# Design review: a nanobody against archaeal UPF0201 protein C4K48_12095

Target, possibly one domain of the full protein: MEITIRCPVHPTEDTERVKKAVETHLGDIPLGIVKHDQILEMTSTDTDRDRLSLVKQAIHEKRILAAVRTRLLKNFNDLEYTTSIHLDKQAAFVGKFRLIDNDDENPPLGSIEIHLLFTSVPLFREFLDWFCPRTKDGKVIS

Starting nanobody (VHH, 114 residues): QVQLVESGGGLVQAEGSLRLSCLVSGDDFDILLIGWYRQAPGKQREFVARISEYGDLDYADSVRGRFTISKDNSKKTLYLQMGSLQPEDTAVYYCRLLDEGDYWGQGTQVTVSS

This is the structural model for those sequences.
């Protein structure tokens, strides 16, 4: 699998503060900066799912496994084997974990984007069962 | 082993309606995603509609409001109710099940005449 972290840095934002917001949820990861049409973007690519261990811990602690699993399934492009989830960047500035789970929500300063690419559906299912296992009545059942 | 068999395709006039069925047979399968895809002549296969394991529905923008996906677990059958059909809906329609494997049906032809 391939994991791509993306977070825009708006011209009015401090790059170091945006980096700290990303690190709040993803830890000390290698973040590069690229420029697209006058917008800076922090990015990191990895093939090791353990890069998401802090996010996994946060979604388990907040008991939002079903919401995250549903969002990953809804965003899954089952012809290209890609999916994504978005974390609230403003919440991350204050140390809070918030999943952006509304299709109409489009934060003006962007979000912390976690993009996933799989080579097969079995690998996607294996990731789901590790990252956000199935639940019934708030309890893990898989 | 899982098998998918589509039925219900045919020739229909524009603005008409058609209901597709997909019978799922096999032993001990879970449903991660189950849905409908289509391929028009000379085009790539595209997503139409699907149901997640939690029952959440998702539709392609081109069919939203016109098509309704549903399933009957007791009959192991997936349905696609197609309304307000247009010539651009002409395609082979495929049923697909994603569980531990990735299974496709043989397809059923839908032809919408103007």
């Amino acid at each position: 699998m391939e994991i791509t972290i993306r977070c825009p840095v708006h011209p009015t934002e401090d790059t170091e503060r945006v980096k700290k917001a990303v690190e709040t949820h993803l830890g000390d990861i290698p973040l590069g900066i690229v420029k697209h049409d006058q917008i800076l973007e922090m990015t990191s690519t990895d093939t090791d799912r353990d890069r998401l261990s802090l996010v996994k811990q946060a979604i388990h602690e907040k008991r939002i496994l079903a919401a995250v699993r549903t969002r990953l399934l809804k965003n899954f492009n089952d012809l290209e084997y890609t999916t994504s989830i978005h974390l609230d960047k403003q919440a991350a500035f204050v140390g809070k974990f918030r999943l952006i789970d509304n299709d109409d929500e489009n934060p003006p300063l962007g979000s912390i984007e976690i993009h996933l690419l799989f080579t097969s559906v079995p690998l996607f299912r294996e990731f789901l069962d590790w990252f956000c296992p199935r639940t019934k009545d708030g309890k893990v059942i898989s | 082993q899982v098998q998918l068999v589509e039925s219900g395709g045919g020739l229909v006039q524009a603005e008409g309606s058609l209901r597709l069925s997909c019978l799922v047979s096999g032993d001990d399968f879970d449903i991660l995603l189950i849905g409908w895809y289509r391929q028009a002549p000379g085009k790539q296969r595209e997503f139409v509609a699907r149901i997640s394991e939690y029952g959440d529905l998702d539709y392609a923008d081109s069919v939203r409001g016109r098509f309704t996906i549903s399933k009957d677990n007791s009959k192991k059958t997936l349905y696609l109710q197609m309304g307000s059909l247009q010539p651009e809906d002409t395609a082979v329609y495929y049923c697909r099940l994603l569980d531990e494997g990735d299974y496709w049906g043989q397809g059923t032809q839908v032809t919408v005449s103007s």

The target site spans two helical stretches and nearby loops. One stretch carries Arg69, Leu73 and Lys74, and the other carries Val121, Pro122, Phe124, Arg125 and Leu128. The loops supply Phe76, Asp78, Leu79 and Arg134. Numbering runs sequentially along each chain and follows no antibody scheme.

Nothing here has been measured at the bench; all structures and binding effects are computed. Each trial mutates the baseline, the best design up to that point, and is compared with it.

## CDR3 and the helical face

Trial 1 makes Asp99Ser in CDR3, where the aspartate only grazes target Val121 and Arg125. Computed binding goes up, and Ser99 joins the baseline. The serine is just as peripheral, but binder Tyr54 now rests against target Thr70, and binder Asp102 against target Val121. The benefit may be indirect, since the contacts at position 99 do not explain it.

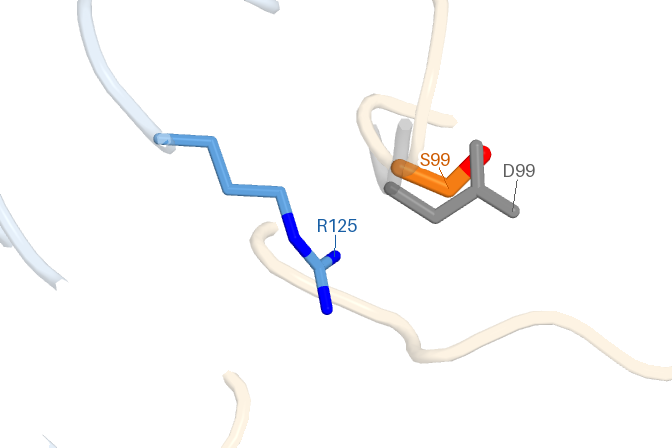
Asp99Ser beside target Arg125, with the old side chain in gray, the new one in orange and the target in blue. Each close-up shows one of several predicted models, with close polar atoms joined by dashes; some don't hold up in repeat predictions, and the text doesn't count them.

Trial 2 combines Asp30Asn and Leu32Phe in CDR1 with Arg50Lys in CDR2. Binder Asp30 forms salt bridges with target Arg125 and Arg134, and Leu32 lies against target Leu73, Phe124 and Leu128. Binder Arg50 pairs with target Asp78 and hydrogen-bonds to the target backbone at Leu73, Lys74 and Phe76. The variant underperforms badly in silico. In a shifted pose, Asn30 offers only a backbone hydrogen bond to target Arg125, while Phe32 spreads across target Leu73, Phe76, Val121, Phe124 and Arg125. Lys50 keeps its salt bridge but loses the backbone bonds. The missing polar contacts are a plausible cause, though no single mutation can be blamed.

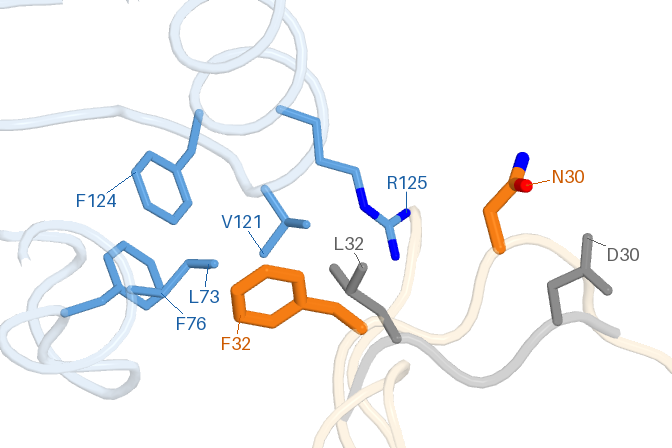
Leu32Phe and Asp30Asn near target Leu73, Phe76, Val121, Phe124 and Arg125, with the old binder overlaid on the new pose.

## CDR2 along the Arg69–Lys74 helix

Trial 3 makes Arg50Leu, replacing the arginine that links target Asp78 to the nearby target backbone. This mutation is expected to hurt. Leu50 leans on target Lys74, the pose moves, and CDR1 loses its salt bridge to target Arg125 and its packing against target Phe76 and Phe124. The arginine's charged, hydrogen-bonding tip probably helps position the whole nanobody.

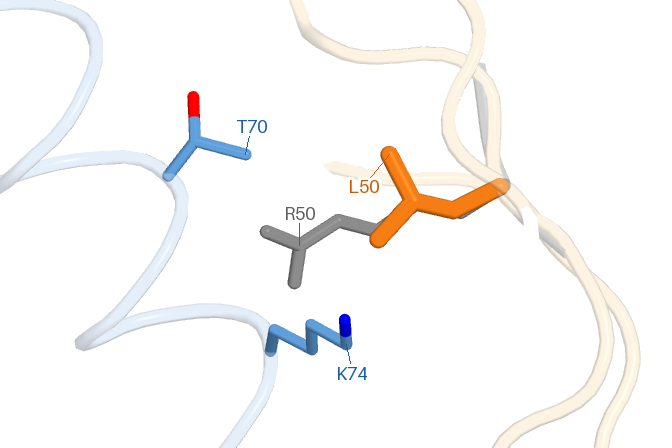
Arg50Leu near target Thr70 and Lys74, with the old binder overlaid on the new pose.

Trial 4 brings together Glu53Leu, Asp56Val and Ser99Asn. In CDR2, Glu53 pairs with target Arg69 and Arg134 and touches target Leu73, while Asp56 rests against target Lys74. Binder Ser99 brushes target Val121 and Arg125. Computed binding goes down sharply, and no reliable bound arrangement emerges. Removing acidic groups beside a basic surface is a likely cause, but the mutations are not tested separately.

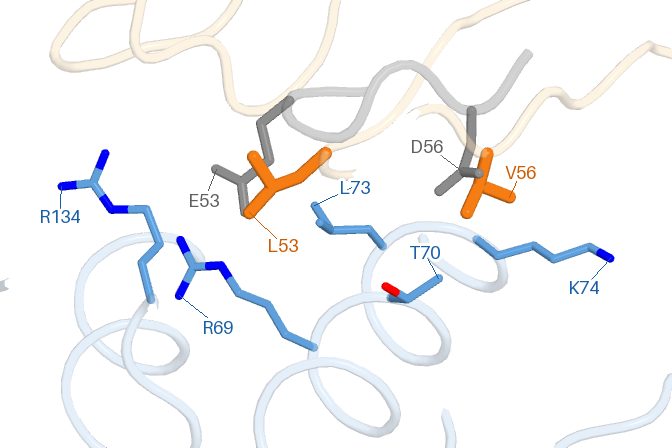
Glu53Leu and Asp56Val with target Arg69, Thr70, Leu73, Lys74 and Arg134.

## Around target Val121 and Phe76

Trial 5 makes Leu98Arg in CDR3, where the leucine sits against target Val121. The result is expected to be a much weaker binder, and it cannot be placed on the target with confidence. A long, charged side chain probably suits this nonpolar contact poorly.

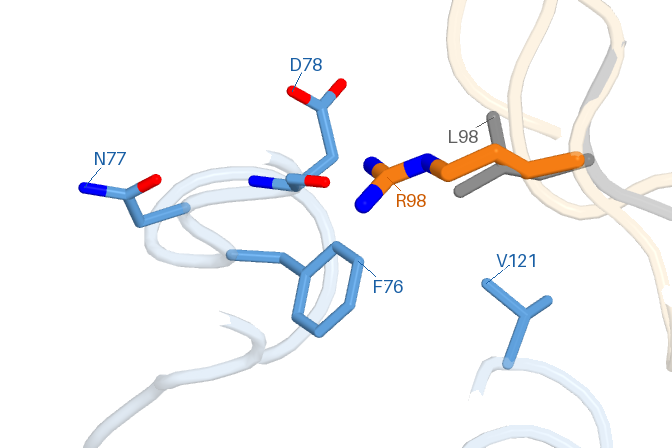
Leu98Arg overlaid on the earlier pose, near target Phe76, Asn77, Asp78 and Val121.

Trial 6 changes the same neighbor of target Val121 with Leu98Tyr. It underperforms by a wide margin in silico, again without a dependable pose. Tyrosine is uncharged, so the problem it shares with arginine may be size.

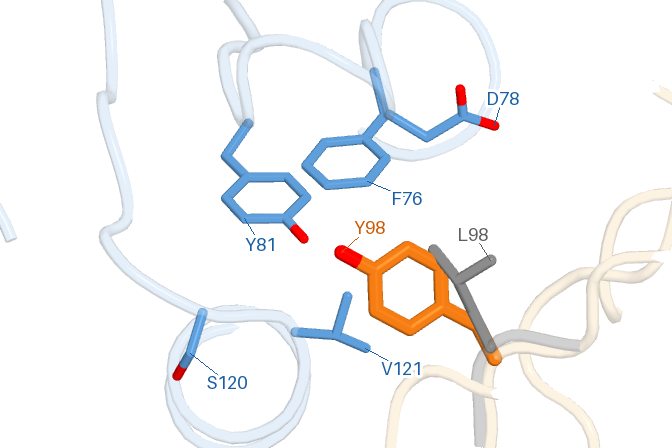
Leu98Tyr overlaid on the earlier pose, near target Phe76, Asp78, Tyr81, Ser120 and Val121.

Trial 7 makes Leu33Asp in CDR1, where the leucine contacts target Phe76. The mutation is expected to hurt greatly, and the binder's placement becomes uncertain. Aspartate would remove nonpolar packing and put a carboxylate near target Asp78, where like charges could repel.

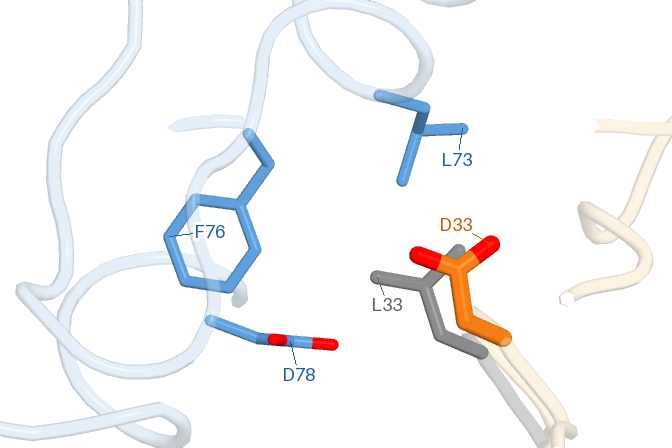
Leu33Asp with target Leu73, Phe76 and Asp78.

## Target Arg125 and the adjoining nonpolar patch

Trial 8 makes Glu100Tyr in CDR3, where the glutamate has only glancing contact with target Pro122 and Arg125. The variant outperforms the baseline in silico, so Tyr100 is carried forward with Ser99. The tyrosine lies against target Arg125, and binder Ile31 gains a backbone hydrogen bond to target Arg134. An aromatic ring offers arginine a broad packing surface, which seems more useful here than an opposite charge that forms no salt bridge.

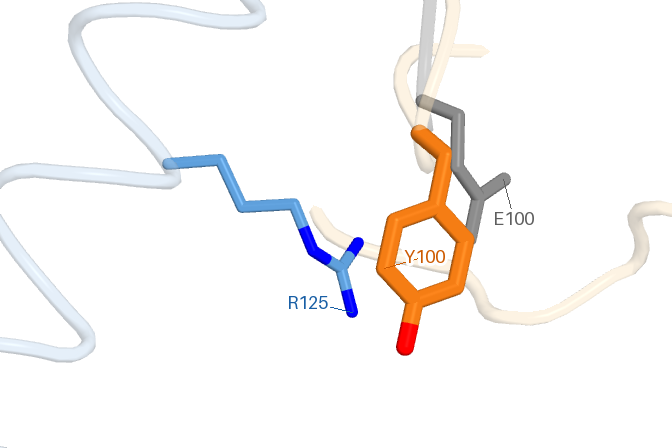
Glu100Tyr beside target Arg125.

Trial 9 makes Leu32Phe alone, at the CDR1 contact with target Leu73, Phe124 and Leu128. Computed binding goes down. The ring keeps those partners and adds target Val121 and Arg125. However, binder Asp30 and Ile31 lose their backbone hydrogen bonds to the target, and binder Glu53 stops packing against target Arg69. In this background, accommodating the ring appears to cost more than its extra contact returns.

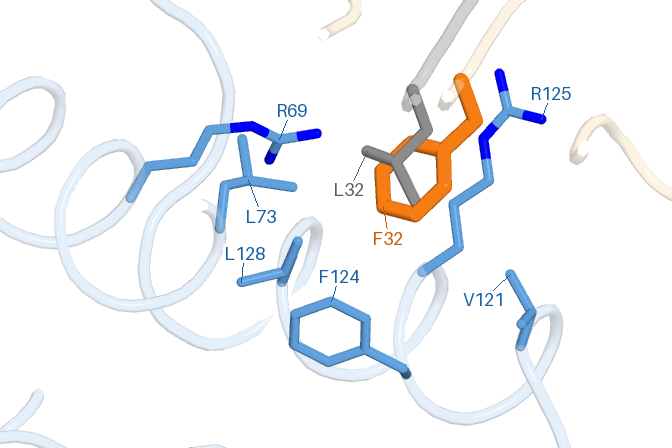
Leu32Phe among target Arg69, Leu73, Val121, Phe124, Arg125 and Leu128.

Trial 10 combines Ile31Val, Leu32Pro and Tyr54Ser. The backbone of Ile31 bonds to target Arg134, Leu32 covers target Leu73, Phe124 and Leu128, and Tyr54 in CDR2 lies along target Arg69, Thr70 and Leu73. A far weaker binder is expected, with no trustworthy pose to inspect. Proline may distort CDR1 and serine gives up aromatic surface, but their shares of the loss are unknown.

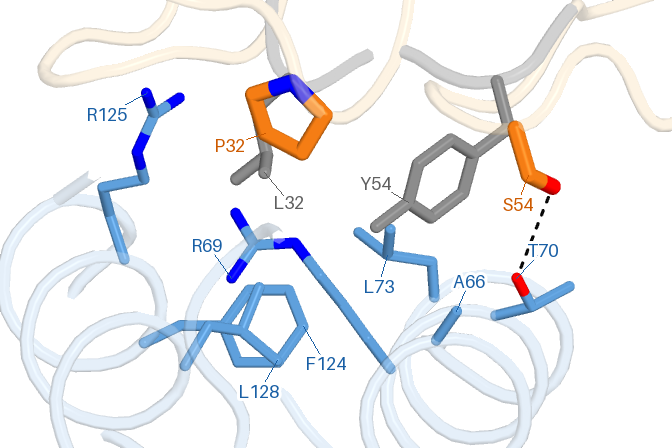
Leu32Pro and Tyr54Ser with target residues including Arg69, Thr70, Leu73, Phe124 and Leu128.

## The Asp78 loop and its surroundings

Trial 11 makes Arg96Gly in CDR3. The arginine holds target Asp78 through a salt bridge and a hydrogen bond to its backbone. Computed binding goes down steeply, leaving no well-defined complex. Glycine cannot replace those side-chain interactions and may also loosen CDR3, which suggests that Arg96 is an anchor.

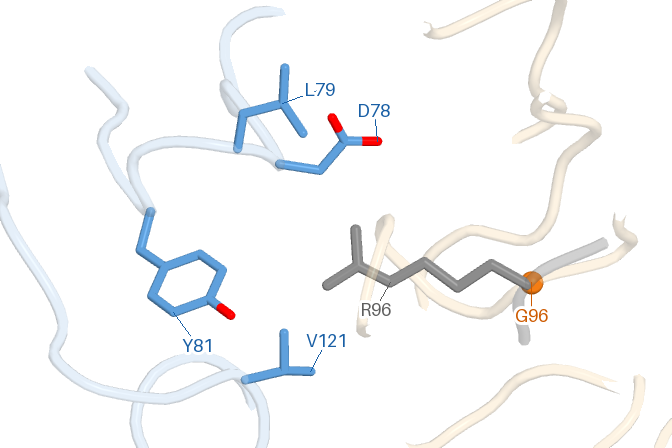
Arg96Gly with target Asp78, Leu79, Tyr81 and Val121.

Trial 12 combines Leu32Phe, Asp58Gln and Leu98Ala. Binder Leu32 touches target Leu73, Phe124 and Leu128, Asp58 in CDR2 has no persistent partner, and Leu98 meets target Val121. Together the mutations are expected to help, and all three enter the baseline. Phe32 extends its reach to target Val121 and Arg125, Gln58 hydrogen-bonds to the backbone of target Lys74, and Ala98 still meets Val121. Binder Glu53 gains packing with target Arg134, and binder Asp102 with target Pro122. Meanwhile, binder Asp30 and Ile31 lose their backbone bonds, and Asp30 loses its salt bridge to target Arg134.

Since Leu32Phe alone lowers computed binding, its companions matter. The smaller Ala98 may make room for the ring beside target Val121, or the new Gln58 bond may supply the gain. Neither idea is tested in isolation.

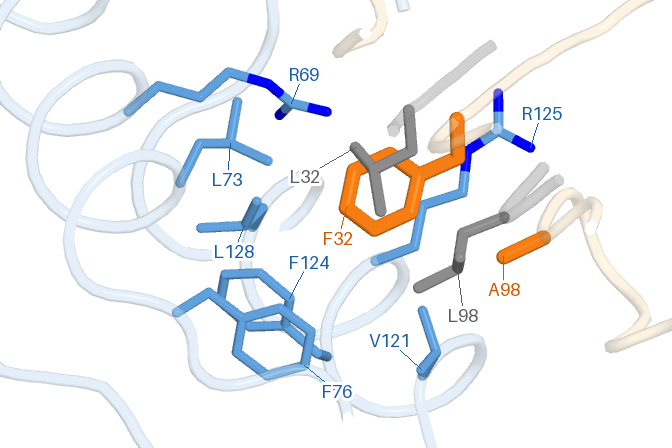
Leu32Phe and Leu98Ala with target residues including Leu73, Phe76, Val121, Phe124 and Arg125.

## The arginine-rich rim

Trial 13 makes Tyr54Pro in CDR2, where the ring rests on target Arg69 and Leu73. The variant underperforms in silico. Pro54 makes no lasting contact with the target. New interactions elsewhere, including a bond from binder Gln58 to the backbone of target Leu73, apparently cannot offset the lost ring or a possible change in loop shape.

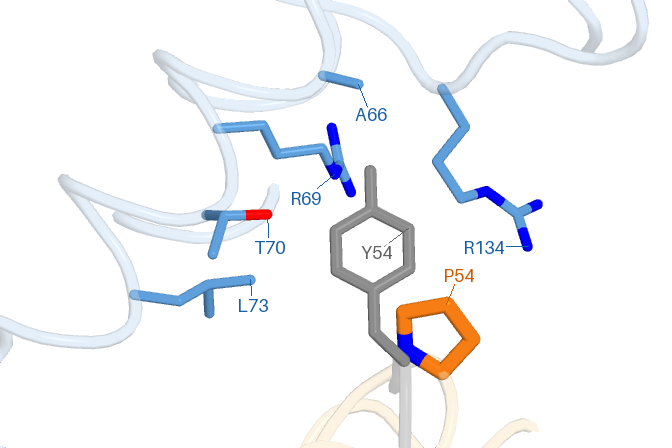
Tyr54Pro with target Ala66, Arg69, Thr70, Leu73 and Arg134.

Trial 14 makes Asp30Tyr, Tyr100Glu and Gly101Val. Binder Asp30 forms a salt bridge with target Arg125, Tyr100 lies against that same arginine, and Gly101 skims target Pro122. The combination is expected to hurt severely. Tyr30 contacts target Arg125 and Arg134 without pairing charges, while Glu100 and Val101 scarcely reach the target. Target Arg125 thus loses both its salt bridge and its CDR3 ring, a plausible explanation that agrees with trial 8, though the valine could also contribute.

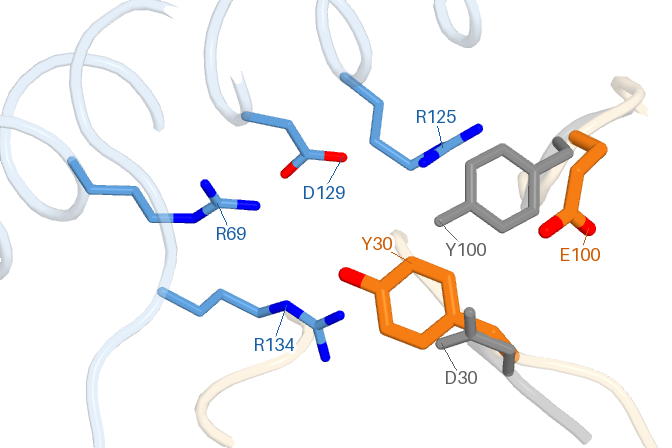
Asp30Tyr and Tyr100Glu with target Arg69, Arg125, Asp129 and Arg134.

Trial 15 combines Asp30His, Phe32Leu and Gly101Ala. Binder Asp30 pairs with target Arg125, Phe32 spans target Leu73, Val121, Phe124, Arg125 and Leu128, and Gly101 is at the fringe of target Pro122. This variant is expected to be a weaker binder. His30 touches target Arg125 and Arg134 and makes a backbone hydrogen bond to the former, but the salt bridge is gone. Leu32 misses target Val121 and Leu128, Ala101 remains peripheral, and binder Asp102 leaves target Pro122. Lost charge pairing and reduced packing may both play a part.

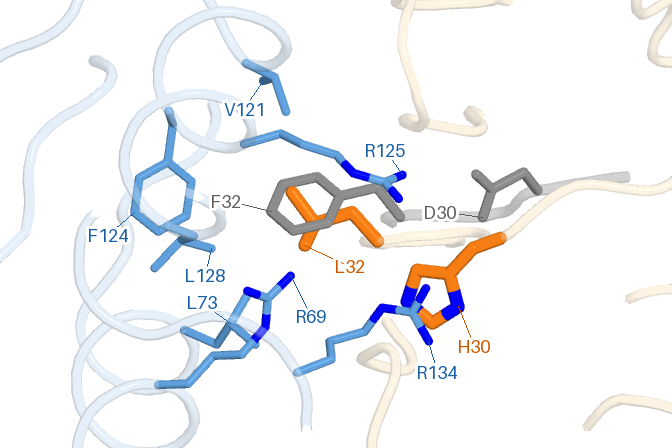
Phe32Leu and Asp30His with target residues including Leu73, Val121, Phe124, Arg125, Leu128 and Arg134.

## The whole interface

The best design is the one from trial 12, carrying Leu32Phe, Asp58Gln, Leu98Ala, Asp99Ser and Glu100Tyr. It far outperforms the starting nanobody in silico, and its interface is predicted with confidence.

Final nanobody: QVQLVESGGGLVQAEGSLRLSCLVSGDDFDIFLIGWYRQAPGKQREFVARISEYGDLQYADSVRGRFTISKDNSKKTLYLQMGSLQPEDTAVYYCRLASYGDYWGQGTQVTVSS

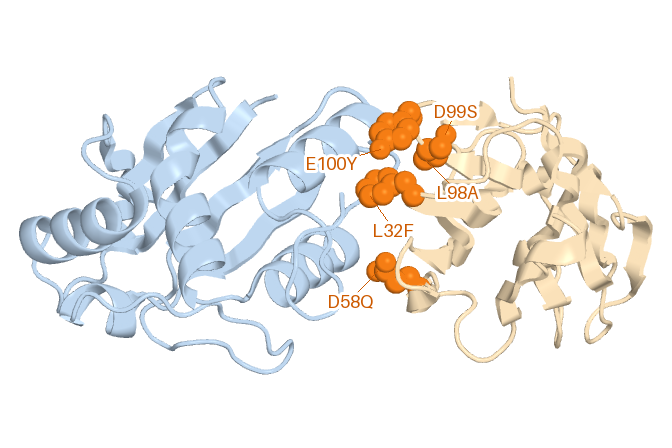
The final complex, with the target in pale blue, the binder in pale orange and the side chains that differ from the start as orange spheres.

The predictions favor a nonpolar center bordered by matched charges. At the center, binder position 32 needs a hydrophobic side chain against target Leu73, Phe124 and Leu128, and binder Leu33 suits target Phe76. Phenylalanine at 32 is favored only in the company of Gln58 and Ala98, so those three are best kept as a set. Position 98 calls for a small or medium aliphatic group against target Val121.

Around the center, the predictions favor binder Arg50 and Arg96 facing target Asp78 and the nearby backbone. They also favor acidic residues at binder positions 30 and 53, facing target Arg125 and Arg69, although that evidence comes from combined mutations. Tyrosines at binder positions 54 and 100 give these target arginines a packing surface, and serine is preferred to aspartate at 99. Framework Tyr37 and Trp104 contact the target's Asp78–Leu79 loop but remain untested.

In the binder, the predictions argue against arginine or tyrosine at 98, an acid at 33, proline at 54 and probably at 32, and the removal of Arg50 or Arg96.